# Shaping a minibinder against a nuclear transport factor 2 family protein

The binder covers a surface made mostly of beta strands, where aromatic and aliphatic side chains lie among polar and charged ones, with a few loop residues alongside. This surface belongs to a nuclear transport factor 2 family protein from Bacteroidota.

Target sequence: MKYLLAASMLCFCVICHAQSTDEQAIRAVMNQQVTAWNNGDIESFMQTYLKSDSIMFIGHNGITYGWDSTLAHYKRGYPDRATMGKLTFELKELKPLCGNYYFVVGKFMLEREKGNASGHFDLLFKKVAGKWYIVSDHTS

The 66-residue minibinder meets it with two helices and their adjoining loops.

Starting binder: QDLSFMSEEELVSAIYQLRYLARRETGEDRRSLIRIRALFKRELRRQRLANGNPNADEFAGEDDEQ

Structure prediction before any mutation:
């Protein structure tokens, strides 16, 4: 009788902890992006994307496929600190999906002397070897 | 899964993205993406029916196992 109650308590704690851990990891990846961007480091910013030829980025100028092309697209669009500006996020939805996938919707703002920019994004994350990476990014 | 926070435009975009990603995955990852895509299609249909949109069946009858 005593052992059945103890087992139930342990199962509850494990379940609660696992859900909080995945959301915390996703929020940490989003913070990593903001920090890298605000340091002017597009290379570090791109470490949050899965290094794969299969990732997709949908932006204002169309679709970019693959990690290397996405990096080049960011460098071309943001050639200096003034154009990069100061990035902030407002995360709207953080939703675990089935399998090793997580979905995030939010808003970004860039504060820049030459004129502020803002928009919305949706991100599909894939968990690979215990870490979360962006595999699809639609920014409008 | 509650996907009602997504707009119809976001859902349509995600449905196309998920098809691309699923075709480039295999095994359990591909099956997961197909299931996620089906959830997004179901929510889009639900929203379009609720709004009287005649395109509610746009993605109906697609074979997701291709």
């Amino acid at each position: 009788m005593k052992y059945l109650l103890a087992a139930s308590m342990l199962c509850f704690c494990v379940i609660c902890h696992a859900q909080s851990t995945d959301e915390q990891a996703i929020r940490a990846v989003m913070n990593q992006q903001v920090t890298a961007w605000n340091n002017g480091d597009i290379e570090s910013f791109m470490q949050t994307y899965l290094k794969s030829d299969s990732i997709m980025f949908i932006g204002h100028n169309g679709i970019t496929y693959g990690w290397d092309s996405t990096l080049a697209h960011y460098k071309r669009g943001y050639p200096d600190r003034a154009t990069m500006g100061k990035l902030t996020f407002e995360l709207k939805e953080l939703k675990p999906l089935c399998g090793n996938y997580y979905f995030v919707v939010g808003k970004f703002m860039l504060e820049r002397e030459k004129g502020n920019a803002s928009g919305h994004f949706d991100l599909l994350f894939k968990k690979v070897a215990g870490k979360w990476y962006i595999v699809s990014d639609h920014t409008s | 899964q509650d996907l009602s926070f997504m707009s119809e435009e976001e859902l349509v975009s995600a449905i196309y993205q998920l098809r691309y990603l699923a075709r480039r995955e295999t095994g359990e990852d591909r099956r997961s993406l197909i299931r996620i895509r089906a959830l997004f299609k179901r929510e889009l249909r639900r929203q379009r029916l609720a709004n009287g949109n005649p395109n509610a069946d746009e993605f109906a009858g697609e074979d997701d196992e291709q």

All structures and binding effects described here are computed predictions, untested by experiment. Each mutant is built from and compared with the template, the best design so far, which is initially the starting binder.

## Glutamate 25 to leucine

What does leucine do in the loop between the binder's helices?

It is expected to hurt. Glu25 forms a salt bridge with target Lys126, which leucine cannot make. The mutant has no reliable modelled placement, so its contacts are unknown.

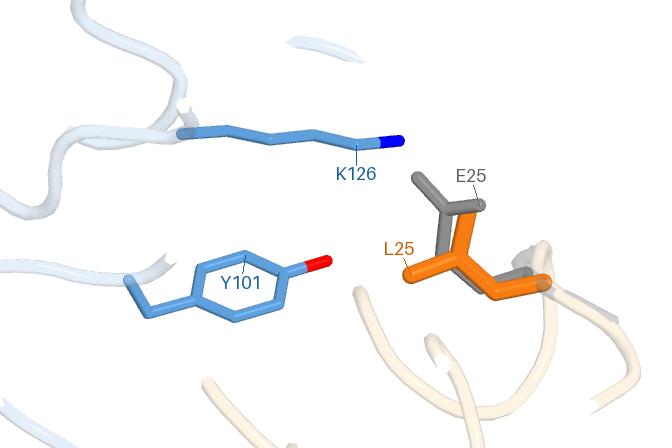
Glutamate 25 to leucine near target Tyr101 and Lys126, with the old side chain gray, the new one orange and target residues blue. In every panel, a dashed line is a polar contact in that particular model; a bond that most other predictions lack is treated as absent in the text.

## Methionine 6 to proline

How does proline fare in the binder's opening loop?

The modelled interface deteriorates. Like methionine, proline rests against target Phe103, and binder Ala14 and Gln17 gain contacts. However, neighbouring Phe5 loses target Glu93 and Val105, suggesting that proline's restricted backbone shifts the loop unfavourably.

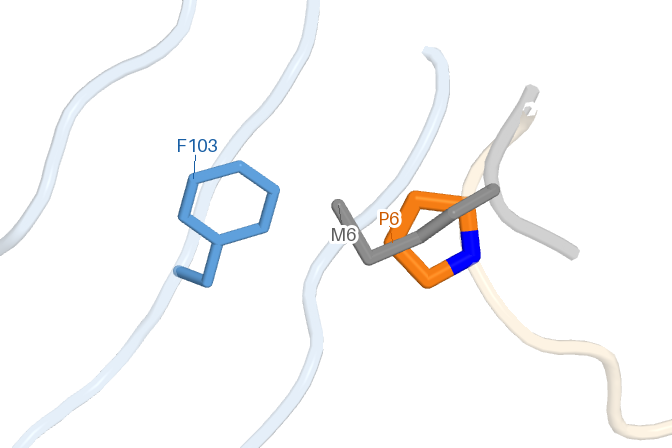
Methionine 6 to proline beside target Phe103, with the old binder overlaid on the new pose.

## Phenylalanine 5 to isoleucine

What if a branched side chain replaces this loop's aromatic ring?

The swap is expected to hurt. Phe5 lies against target Glu93, Lys95 and Val105, whereas the mutant cannot be positioned with confidence. A broad ring may cover their hydrocarbon portions better than isoleucine can.

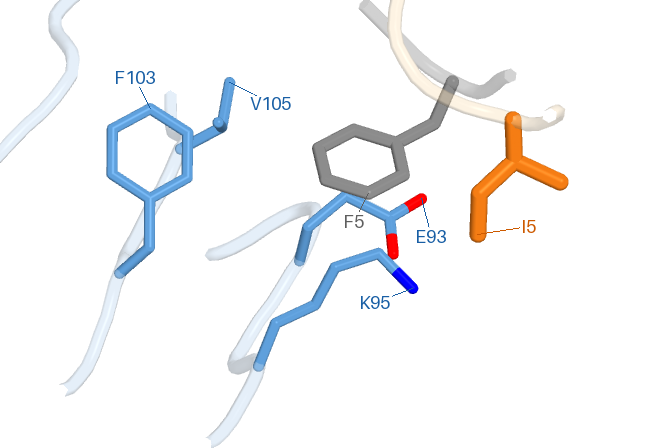
Phenylalanine 5 to isoleucine with target Glu93, Lys95, Phe103 and Val105.

## Glutamate 25 to lysine

What follows from reversing the charge at binder position 25?

The modelled interface deteriorates. The salt bridge to target Lys126 disappears, and Lys25 finds no lasting partner. Repulsion between the two lysines is a plausible cause.

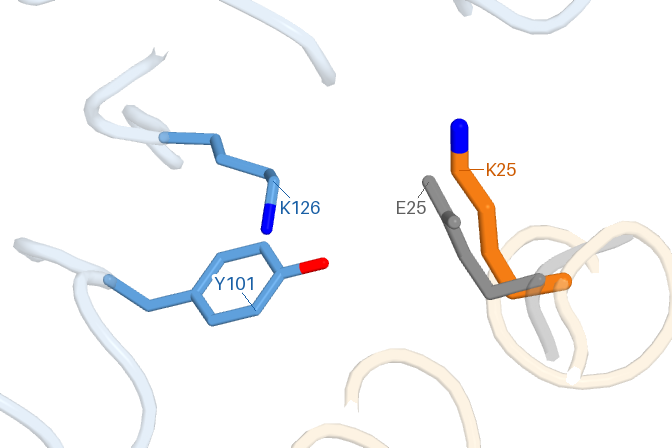
Glutamate 25 to lysine near target Tyr101 and Lys126.

## Glutamate 25 to asparagine

And a neutral, polar residue in the same place?

The modelled interface holds about level, and the template stays. Asn25 only grazes target Lys126, so the salt bridge appears dispensable. Taken with leucine and lysine, this suggests a preference for polarity without positive charge.

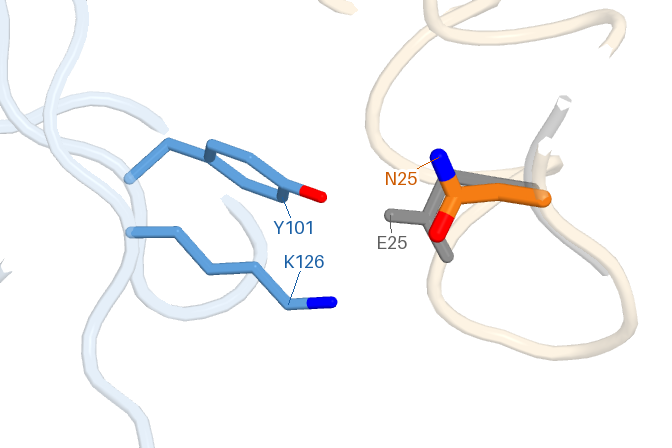
Glutamate 25 to asparagine near target Tyr101 and Lys126.

## Glutamine 17 to asparagine

Does shortening this amide on the binder's first helix matter?

Little change is predicted, and glutamine stays. Gln17 touches target Met56 and Ile58 and hydrogen-bonds to Ser136; asparagine keeps only Met56. Binder Tyr20 also loses its hydrogen bond to the target's Ser54 backbone. The contacts do not explain why these losses cost so little.

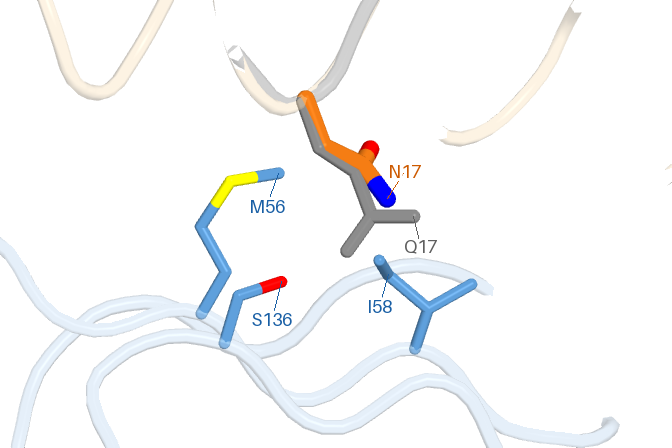
Glutamine 17 to asparagine with target Met56, Ile58 and Ser136, the old binder overlaid on the new pose.

## Leucine 33 to valine

What comes of a smaller hydrophobic residue on the binder's second helix?

Valine is expected to hurt. Leu33 leans on target Tyr101, and the shorter valine may reach it poorly or weaken the helix. The mutant's placement is too uncertain to tell.

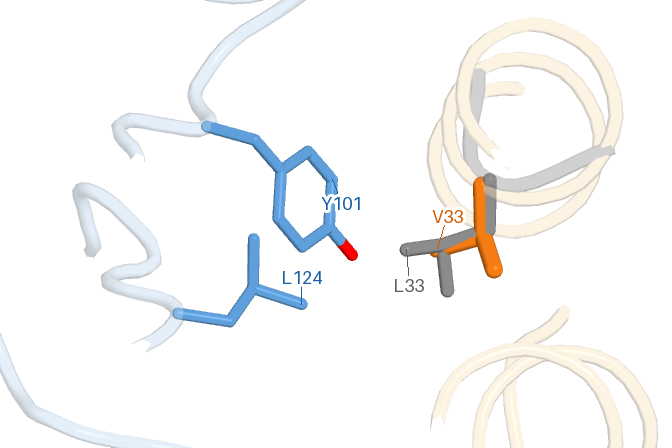
Leucine 33 to valine beside target Tyr101 and Leu124.

## Serine 32 to aspartate

What happens when the second helix gains an acid?

The modelled interface improves greatly, and this mutant becomes the template. Ser32 touches target Cys98 and Tyr101, while Asp32 touches only Tyr101, so direct contacts do not explain the gain. Longer-range electrostatics might contribute.

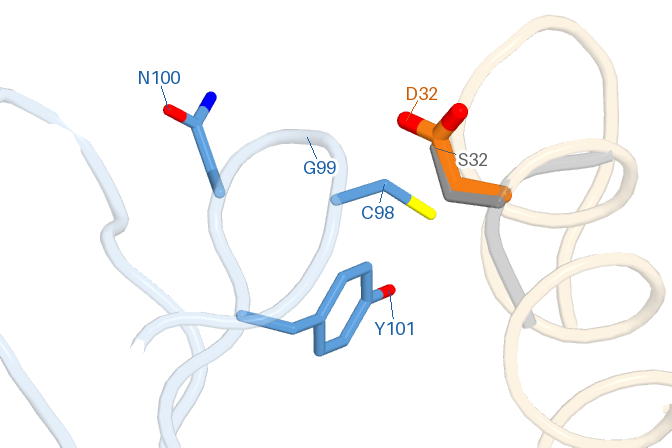
Serine 32 to aspartate with target Cys98, Gly99, Asn100 and Tyr101.

## Leucine 18 to aspartate and arginine 24 to glutamine

How do these two mutations in the first helix fare together?

The pair is expected to hurt. Position 18 still just brushes target Leu124, and position 24 still meets target Ser54. Placing a charge near a hydrophobic leucine may be costly, but neither mutation is tested alone.

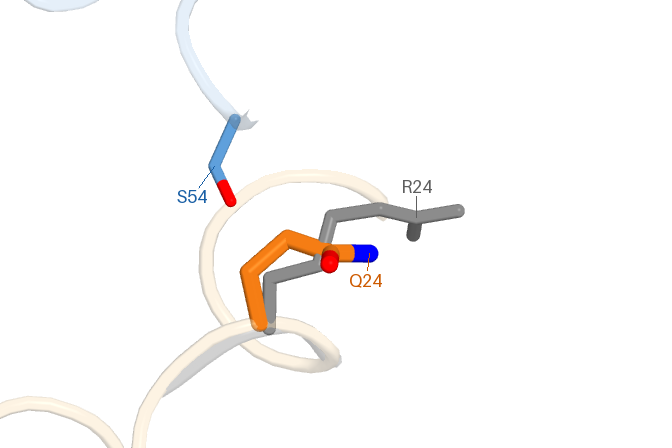
Arginine 24 to glutamine beside target Ser54.

## Tyrosine 20 to alanine

What if this ring on the first helix is removed?

The modelled interface deteriorates sharply. Tyr20 covers target Ser54, Met56 and Tyr65 and hydrogen-bonds to the Ser54 backbone; alanine reaches only Met56. A new hydrogen bond from binder Arg24 to the target's Asp53 backbone apparently cannot replace that broad coverage.

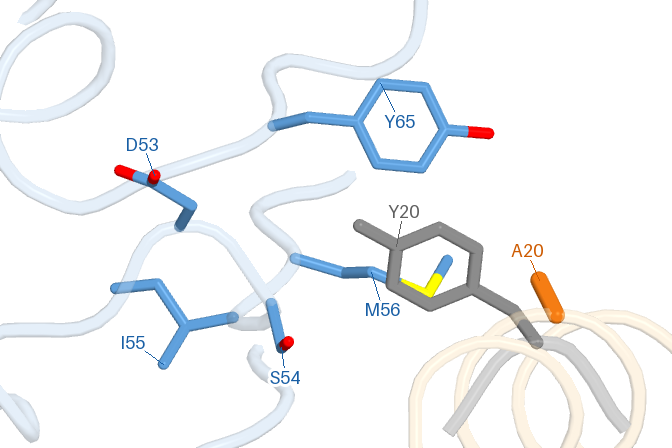
Tyrosine 20 to alanine with target Asp53, Ser54, Met56 and Tyr65.

## Phenylalanine 40 to tyrosine

What does an added hydroxyl do to this ring on the second helix?

It is expected to hurt badly. In the template, Phe40 sits against target Leu97 and Phe103, which tyrosine only skims. Contact with target Cys98 also passes from binder Arg35 to Asp32. The hydrophobic patch probably accommodates a polar hydroxyl poorly.

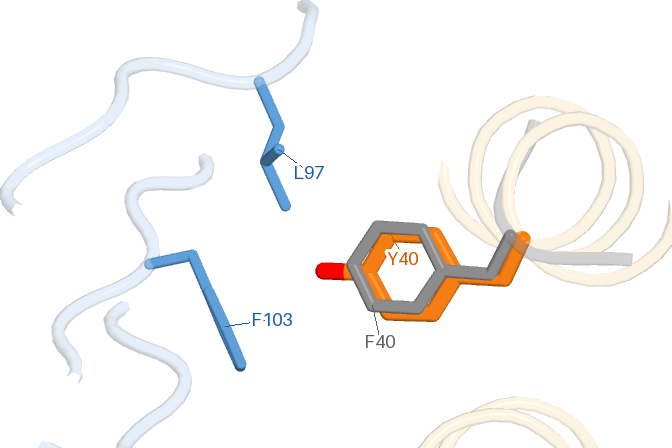
Phenylalanine 40 to tyrosine beside target Leu97 and Phe103.

## Glutamine 17 to arginine

How does a longer, positive side chain fare at binder position 17?

Arginine is expected to help and joins the template. It keeps glutamine's contacts with target Met56, Ile58 and Ser136, adding packing against His138 and a salt bridge to Asp122. Binder Asp32 also picks up target Cys98. Reach and complementary charge likely account for the gain.

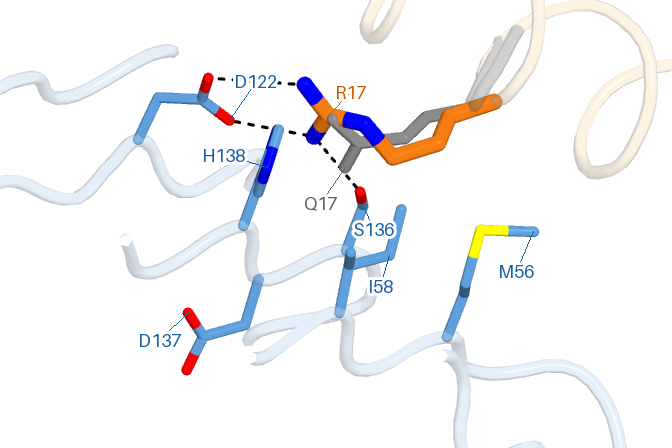
Glutamine 17 to arginine with target Met56, Ile58, Asp122, Ser136 and His138.

## Arginine 24 to histidine

What does histidine change at the end of the first helix?

The modelled interface is much the same, so Arg24 stays. Both residues lie against target Ser54, a contact that seems not to require arginine's length or full charge.

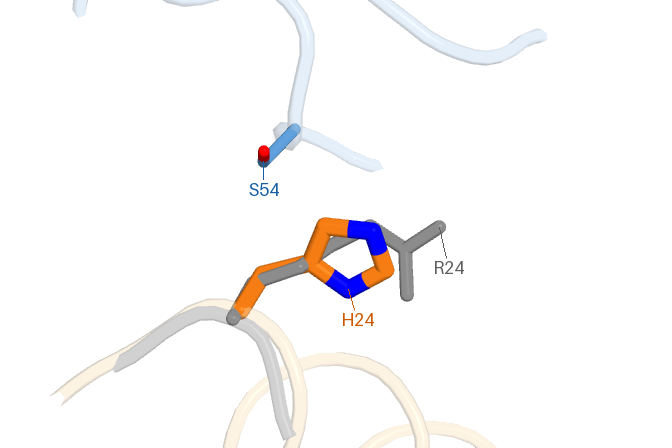
Arginine 24 to histidine beside target Ser54.

## Phenylalanine 5 to lysine and leucine 33 to phenylalanine

What if the opening loop loses a ring while the second helix gains one?

Together they make the modelled interface deteriorate severely. Lys5 keeps target Glu93 but loses Lys95 and Val105, while Phe33 keeps Tyr101 and adds Leu124. Elsewhere, binder Glu25 loses its bridge to target Lys126, and binder Asp32 leaves target Cys98. Losing Phe5 may matter, as the isoleucine mutant suggests, but the two effects cannot be separated.

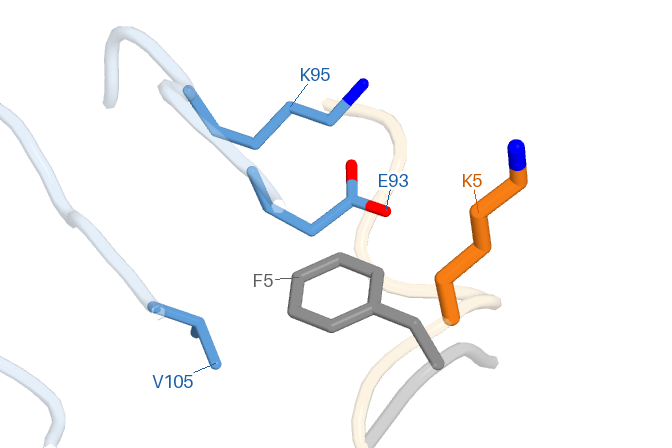
Phenylalanine 5 to lysine with target Glu93, Lys95 and Val105.

## Serine 13 to glutamine and alanine 14 to methionine

What results from lengthening two neighbours on the first helix?

The modelled interface improves, and both mutations enter the template. Gln13 keeps serine's hydrogen bond to target His138 and also packs against it. Met14 reaches target Phe103, where alanine has no consistent contact, and binder Phe5 joins it there. The added packing seems to outweigh binder Arg17 losing His138 and Asp32 losing Cys98, though neither mutation can take sole credit.

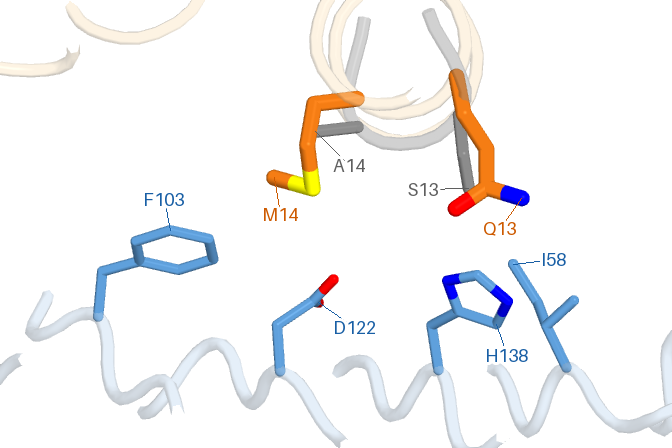
Serine 13 to glutamine and alanine 14 to methionine with target Ile58, Phe103, Asp122 and His138.

## Isoleucine 36 to leucine

Does moving a side-chain branch on the second helix matter?

The mutation is expected to hurt. Both isomers contact target Leu97, Cys98 and Tyr101, but with leucine, binder Phe40 loses target Phe103. Isoleucine's shape may help seat that ring one helical turn away.

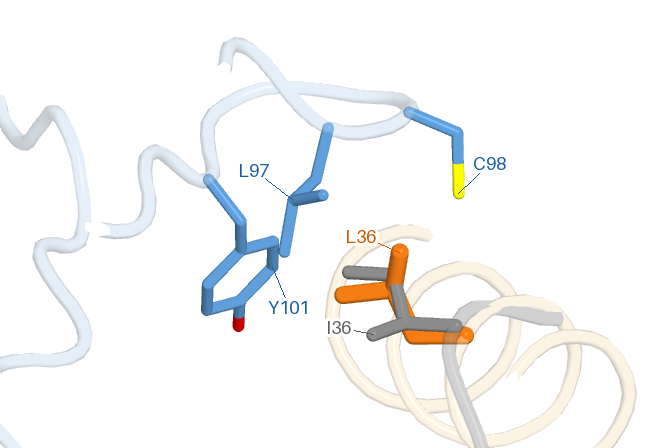
Isoleucine 36 to leucine with target Leu97, Cys98 and Tyr101.

## What does this target want from a binder?

The best design carries serine 13 to glutamine, alanine 14 to methionine, glutamine 17 to arginine and serine 32 to aspartate. Its interface is modelled with confidence and improves greatly on the start.

Final binder: QDLSFMSEEELVQMIYRLRYLARRETGEDRRDLIRIRALFKRELRRQRLANGNPNADEFAGEDDEQ

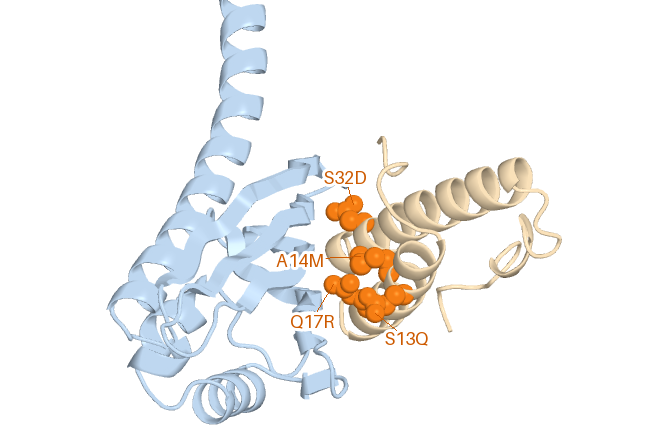
The final complex, with the target pale blue, the binder pale orange and the mutated side chains as orange spheres.

The predictions favor closely fitted hydrophobic side chains over target Leu97, Tyr101, Phe103 and Val105, supplied by binder Phe5, Met6, Leu33, Ile36 and Phe40. They also favor Tyr20's ring over target Met56 and Tyr65, and the longer Gln13 and Met14 as a pair.

Among charged binder residues, they favor Arg17 opposite target Asp122, and Asp32, whose large benefit remains unexplained. Position 25 accepts glutamate or asparagine, and position 24 arginine or histidine.

They disfavor removing the rings at binder positions 5 and 20, proline at 6, and leucine or lysine at 25. Even conservative swaps at 33, 36 and 40 are expected to hurt, suggesting that this surface needs matching shape as well as hydrophobicity.